Target: a DNA repair ATPase from Pseudomonadota.

Target sequence: MGNKIYFSQIQAKIDRLQRERTQVLEHLELVERKIQKLNDALEVMEGEALTDEYDTEVYSYRTYKHRFRGKLRPMVLAVLKAQPDHYFTVNEITEIVLIKDRQNPIVRPKHTVSVRGALKHWLTKGVVERLERGVTDVKWRLKQK

Starting minibinder sequence: SEEAERELRRLKRRLAALEAEFDRLWAQYQHAMRQMKANRRNRRLFRRYMREAMRLFAQLERVDVAITAQERIVGRFRRANQ

All structures and binding effects described here are computed predictions, not measurements.

## Variant 1

Problem: How does the starting binder respond to E19V/R51E?

Solution: The pair is predicted to impair binding severely. Originally, binder Glu19 in helix 1 forms salt bridges with target Lys120 and Arg130, and binder Arg51 in helix 2 pairs with target Glu57. The variant cannot be placed reliably, plausibly because one charge is removed and the other reversed.

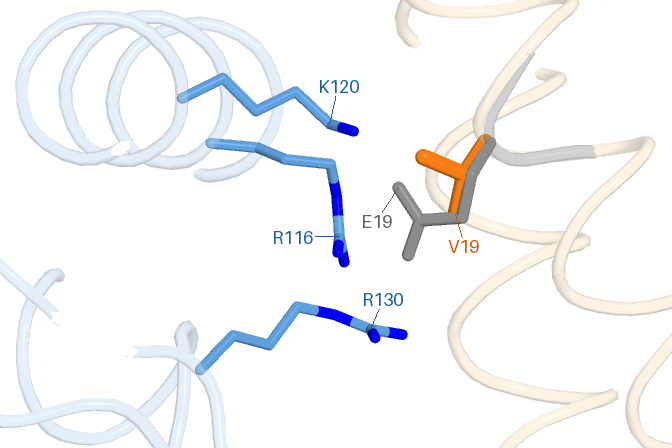
E19V is overlaid on the earlier pose near target Lys120 and Arg130, with the old side chain gray, the new one orange and target residues blue. Throughout, dashed lines are the polar contacts of just the one model drawn; the description keeps to bonds found in a majority of the models.

## Variant 2

Problem: What does E19V/D64E do to the starting design?

Solution: It scores far below the start, with no dependable binding position. Binder Asp64 in helix 2 normally hydrogen-bonds to target Thr112 and pairs with target Arg116. Glutamate keeps the charge but may be too long, although the missing acid at binder position 19 could also account for the result.

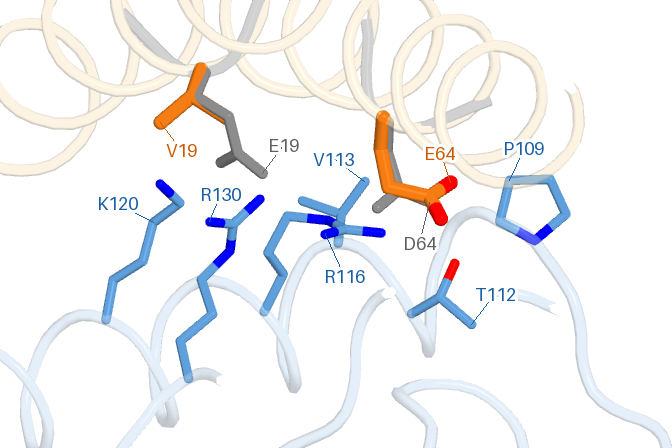
D64E/E19V is overlaid on the earlier pose near target Thr112, Arg116, Lys120 and Arg130.

## Variant 3

Problem: How does E19D/E61Q compare with the start?

Solution: It is predicted to be very damaging. Binder Glu61 in helix 2 originally rests against target Pro109, Lys110 and Val113 and hydrogen-bonds to the Lys110 backbone. Glutamine removes its charge, while aspartate shortens the acid at binder position 19. No trustworthy complex emerges to show which change matters.

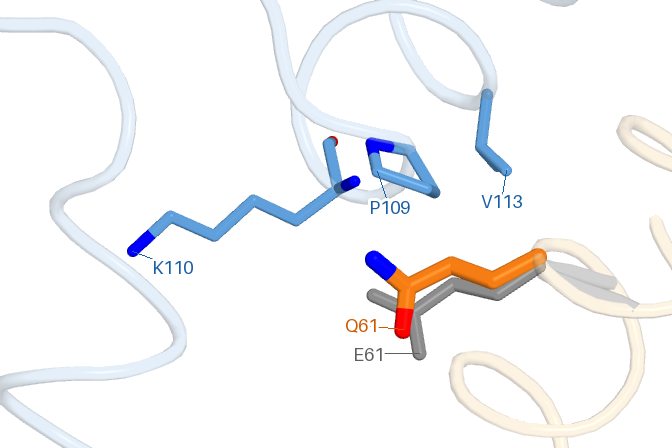
E61Q is overlaid on the earlier pose beside target Pro109, Lys110 and Val113.

## Variant 4

Problem: What follows from V65K/R79Q, both in helix 2?

Solution: The variant is far inferior to the start by the score, and its placement is uncertain. Beforehand, binder Val65 meets target Pro109, and binder Arg79 meets target Val135. Both partners are nonpolar, so lysine's charge or glutamine's amide may suit them poorly.

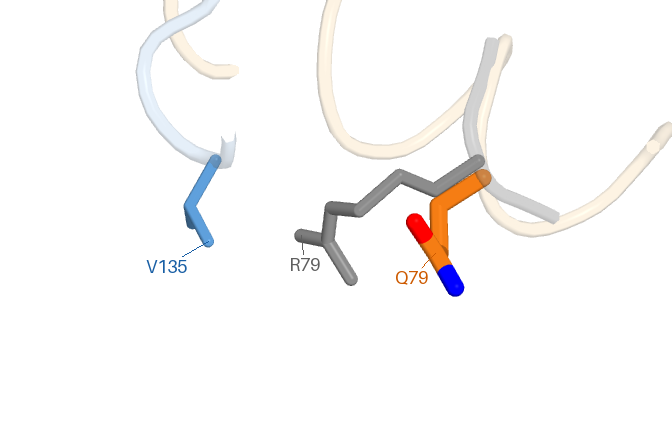
R79Q is overlaid on the earlier pose beside target Val135.

## Variant 5

Problem: How does M54V/R78S fare in the same helix?

Solution: It is predicted to be very harmful. In the starting design, binder Met54 lies against target Tyr61, and binder Arg78 forms a salt bridge with target Glu132. The shorter replacements may fail to reach these partners, but the modelled complex is too uncertain to confirm this.

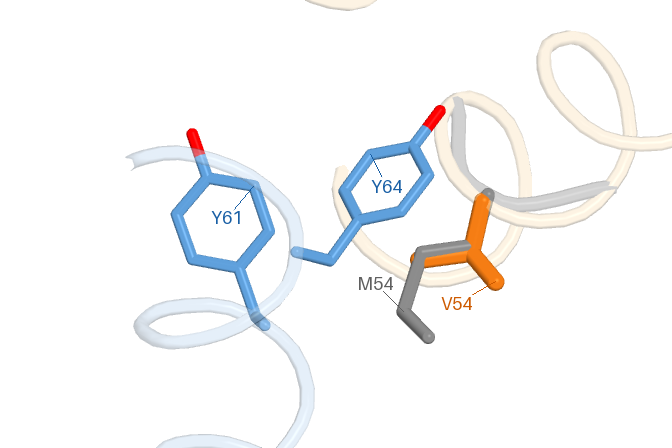
M54V is overlaid on the earlier pose near target Tyr61 and Tyr64.

## Variant 6

Problem: What is the effect of F22L/R48H?

Solution: The variant scores below the start. Binder Phe22 in helix 1 covers target Val113, Arg116, Gly117 and Lys120, whereas leucine reaches only Arg116. Binder Glu19 also loses its salt bridge to target Lys120. Binder position 48 has no lasting contact before or after, so the loss of the broad aromatic ring is the likelier cause.

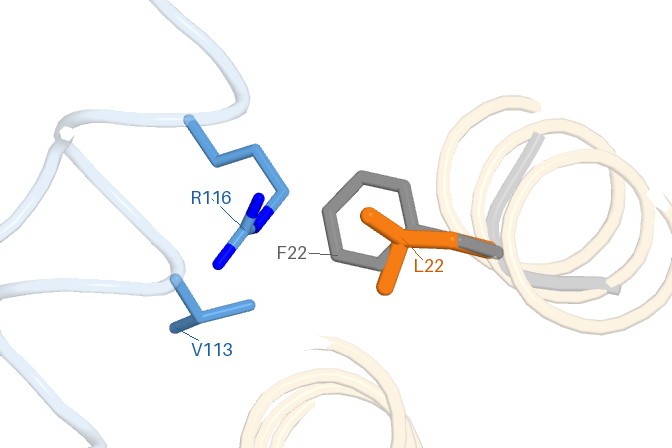
F22L appears near target Val113 and Arg116, with the old binder overlaid on the new pose.

## Variant 7

Problem: What happens with E19D/R79V?

Solution: The pair is predicted to improve binding and is carried forward as the best design so far. Binder Asp19 keeps the salt bridges to target Lys120 and Arg130, and binder Val79 retains contact with target Val135, though binder Tyr29 loses its hydrogen bond to target Arg67. A less flexible acid or a better nonpolar match could explain the gain.

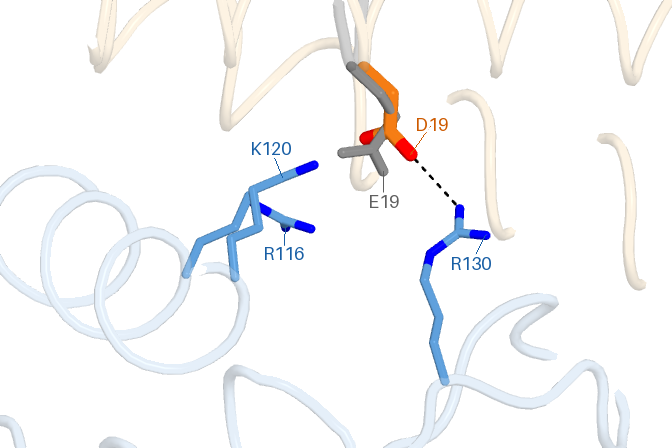
E19D is shown with target Arg116, Lys120 and Arg130.

## Variant 8

Problem: How does this new design respond to L15K/A58V?

Solution: The replacements are predicted to impair binding greatly, leaving no reliable arrangement. Binder Leu15 in helix 1 previously only grazes target Arg130, Asp137 and Val138, and binder Ala58 in helix 2 has no stable partner. Such sparse contacts do not explain so large a drop.

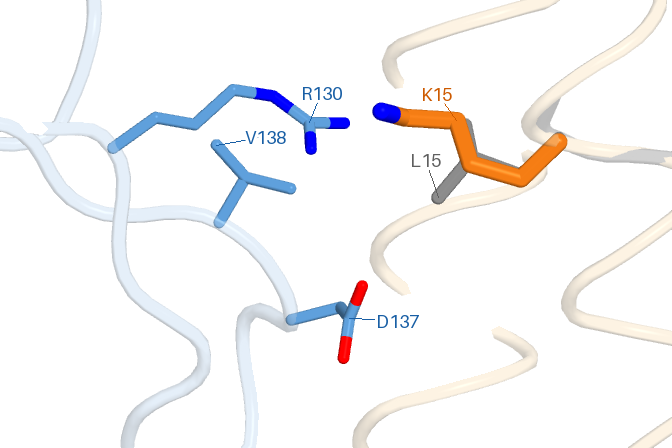
L15K is overlaid on the earlier pose near target Arg130, Asp137 and Val138.

## Variant 9

Problem: What comes of M33S/E71H, one replacement in each helix?

Solution: It scores far below the best design so far and cannot be positioned with confidence. Binder Met33 normally contacts target Tyr61, while binder Glu71 pairs with target Arg116, touches target Val138 and shares a backbone hydrogen bond with target Asp137. Serine probably sacrifices packing, and histidine the salt bridge.

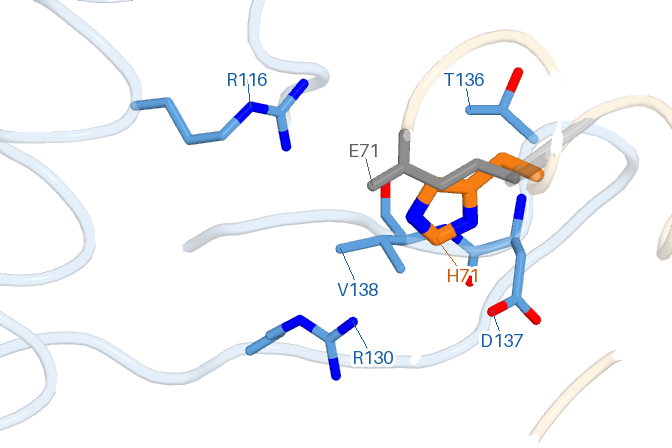
E71H is overlaid on the earlier pose near target Arg116, Asp137 and Val138.

## Variant 10

Problem: What does E71Q/V79L do toward the end of helix 2?

Solution: It is predicted to be highly damaging. The binder shifts, and neither new residue holds a target contact, so the salt bridge to target Arg116 and the packing on target Val135 disappear from these positions. Neutralizing the acid may release an anchor, though the bulkier leucine could contribute.

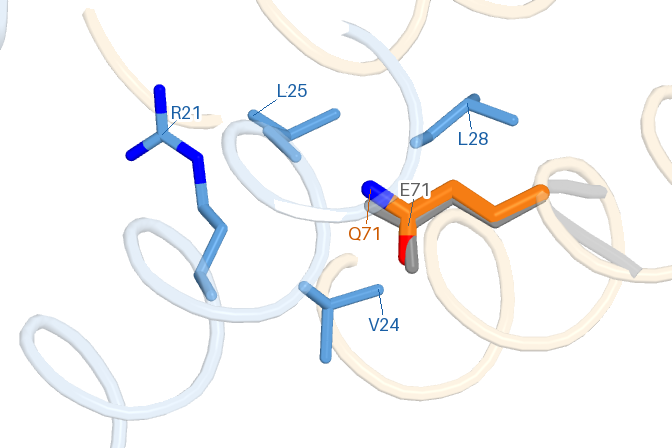
E71Q appears with target Arg21, Val24, Leu25 and Leu28, with the old binder overlaid on the new pose.

## Variant 11

Problem: How does M50Q/L60R in helix 2 compare with the best design so far?

Solution: It is far inferior by the score, with no credible placement. Before the change, binder Met50 nestles against target Glu57, Val58 and Tyr61, and binder Leu60 against target Val113. A polar amide and a positive charge are probably poor substitutes for this nonpolar packing.

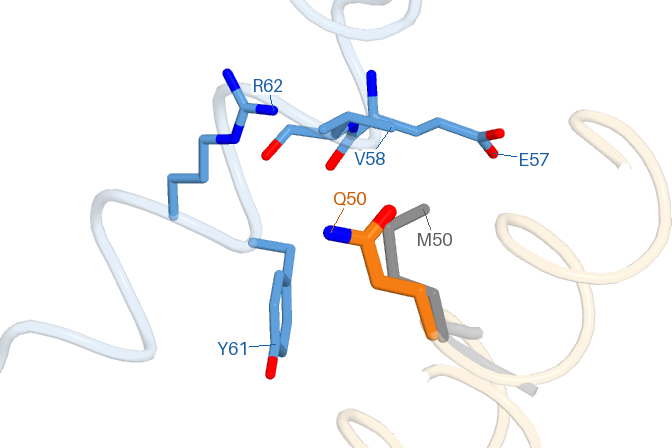
M50Q is overlaid on the earlier pose near target Glu57, Val58 and Tyr61.

## Variant 12

Problem: What is the outcome of L60Y/D64G?

Solution: The pair is predicted to be very harmful. The binder moves, and its Tyr60 merely brushes target Val113 and Gly117. Binder Gly64 lacks the side chain that bonded to target Thr112 and Arg116, and helix 1 loses packing too. Either the added bulk or the missing acid could drive the shift.

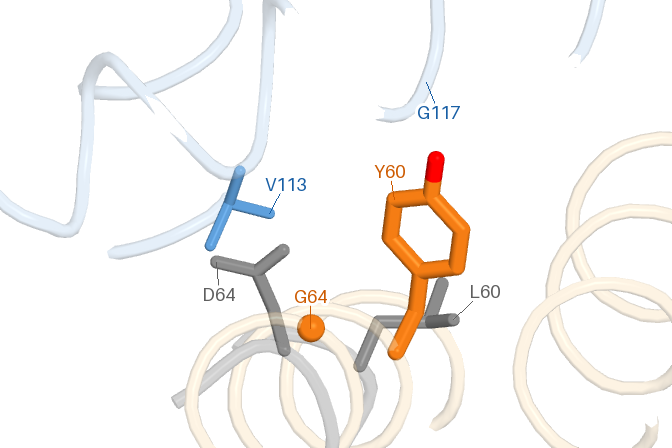
D64G/L60Y appears near target Val113 and Gly117, with the old binder overlaid on the new pose.

## Variant 13

Problem: What comes of Y29Q/A69Q, one replacement in each helix?

Solution: It is predicted to be advantageous and becomes the best design so far. Binder Tyr29 only skims target Tyr64 and Arg67, binder Ala69 has no stable partner, and neither glutamine engages the target steadily. Elsewhere, binder Glu61 gains a hydrogen bond to target Tyr64, and binder Asp64 gains one to the target Val113 backbone, while binder Phe57 loses some packing. The benefit therefore seems indirect.

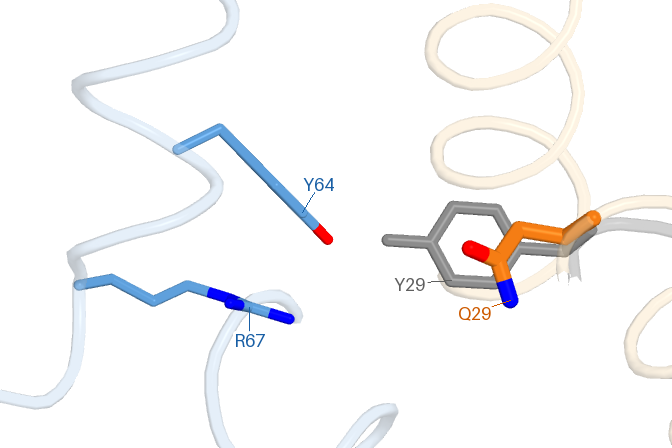
Y29Q is shown with target Tyr64 and Arg67.

## Variant 14

Problem: How does the updated design respond to R40F/L60F?

Solution: The variant scores far below it, and its binding position is unresolved. Binder Arg40, in the loop, previously just touches target Leu50, as binder Leu60 does target Val113. An aromatic ring might crowd position 60, but these light contacts offer no firm explanation.

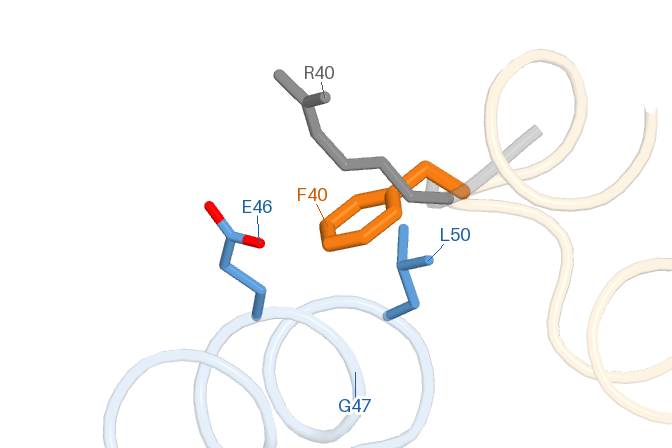
R40F is overlaid on the earlier pose near target Glu46, Gly47 and Leu50.

## Variant 15

Problem: What is the effect of A32N/R72L?

Solution: It is predicted to impair binding sharply, giving no dependable complex. Binder Ala32 in helix 1 has no persistent target contact, and binder Arg72 in helix 2 only grazes target Asn91, Val135 and Thr136. The contacts leave this result unexplained.

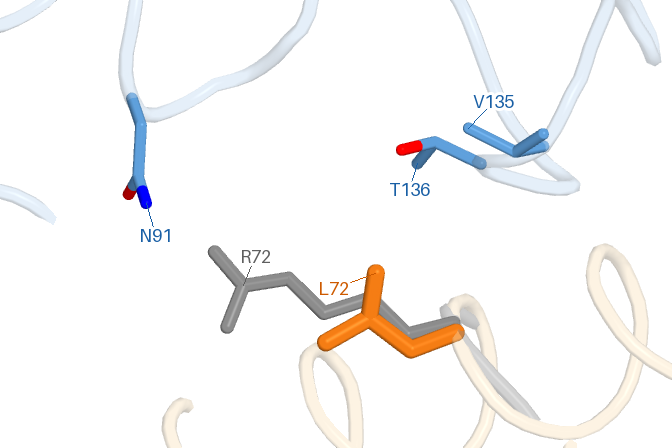
R72L is overlaid on the earlier pose near target Asn91, Val135 and Thr136.

## Variant 16

Problem: How does M50A/V74S in helix 2 fare?

Solution: It is inferior to the best design so far by the score. Binder Ala50 barely reaches target Glu57 and gives up methionine's contacts with target Val58 and Tyr61. Binder position 74 trades target Asp137 for Val135 and Thr136. The hydrogen bonds gained in variant 13 also vanish, and new packing elsewhere apparently fails to compensate.

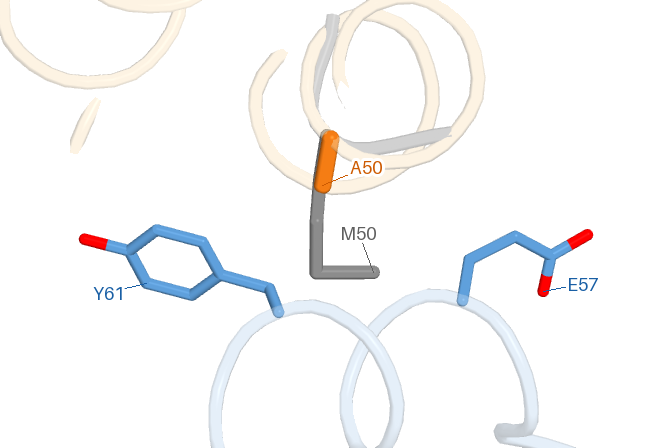
M50A appears near target Glu57 and Tyr61, with the old binder overlaid on the new pose.

## Variant 17

Problem: What follows from D23N/R40I?

Solution: The pair is predicted to be severely damaging, and the binder has no reliable placement. Binder Asp23 in helix 1 forms a salt bridge with target Lys120 that neutral asparagine cannot reproduce. However, both variants replacing binder Arg40, near target Leu50, fare badly, so the loop change may matter too.

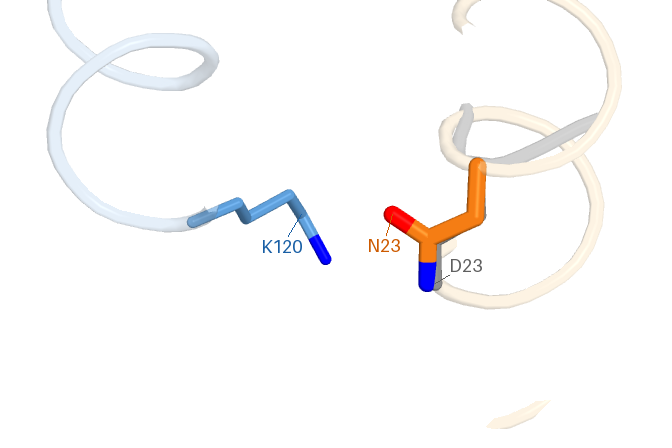
D23N is overlaid on the earlier pose beside target Lys120.

## Variant 18

Problem: What happens with F57L/E61K in helix 2?

Solution: It scores below the best design so far. Binder Leu57 makes only glancing contacts in place of phenylalanine's packing against target Tyr64. Binder Lys61 still meets target Pro109 and Lys110 and gains a salt bridge with target Glu43, but loses the hydrogen bond to target Tyr64. Releasing that tyrosine may cost more than the new charge pair returns.

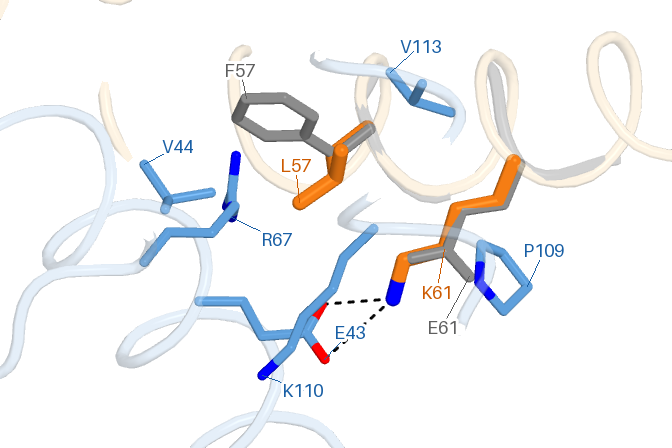
E61K/F57L appears near target Glu43, Pro109, Lys110 and Val113, with the old binder overlaid on the new pose.

## What the predictions favor

The best design overall is variant 13, which carries E19D/Y29Q/A69Q/R79V relative to the start.

Final sequence: SEEAERELRRLKRRLAALDAEFDRLWAQQQHAMRQMKANRRNRRLFRRYMREAMRLFAQLERVDVAITQQERIVGRFRVANQ

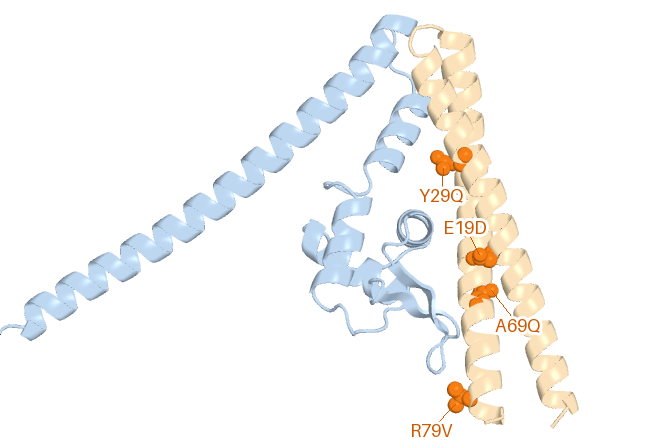
The final complex shows the target in pale blue and the binder in pale orange, with side chains that differ from the start as orange spheres.

Because every variant combines replacements, preferences at single positions are inferences. The predictions favor acidic binder residues facing the target's basic patch: Asp19 toward target Lys120 and Arg130, Asp23 toward target Lys120, and Asp64 and Glu71 toward target Arg116. Binder Glu61 adds a hydrogen bond to target Tyr64. At the flanks the charges reverse, with binder Arg47 and Arg51 meeting target Glu57, and binder Lys12 and Arg78 meeting target Glu132 and Asp137, respectively.

They also favor ample nonpolar side chains: binder Phe22 over target Val113 and Gly117, binder Met33, Met50 and Met54 around target Tyr61, and binder Phe57 against target Tyr64. A compact valine suits binder position 79, and glutamine is accommodated at binder positions 29 and 69.

The changes to avoid, by these predictions, are neutralizing or reversing the interface charges, shrinking the central packing residues or making them polar, and putting aromatic or charged side chains at binder position 60. Even lightly engaged binder residues, such as Leu15, Arg40 and Arg72, cannot be assumed free to change.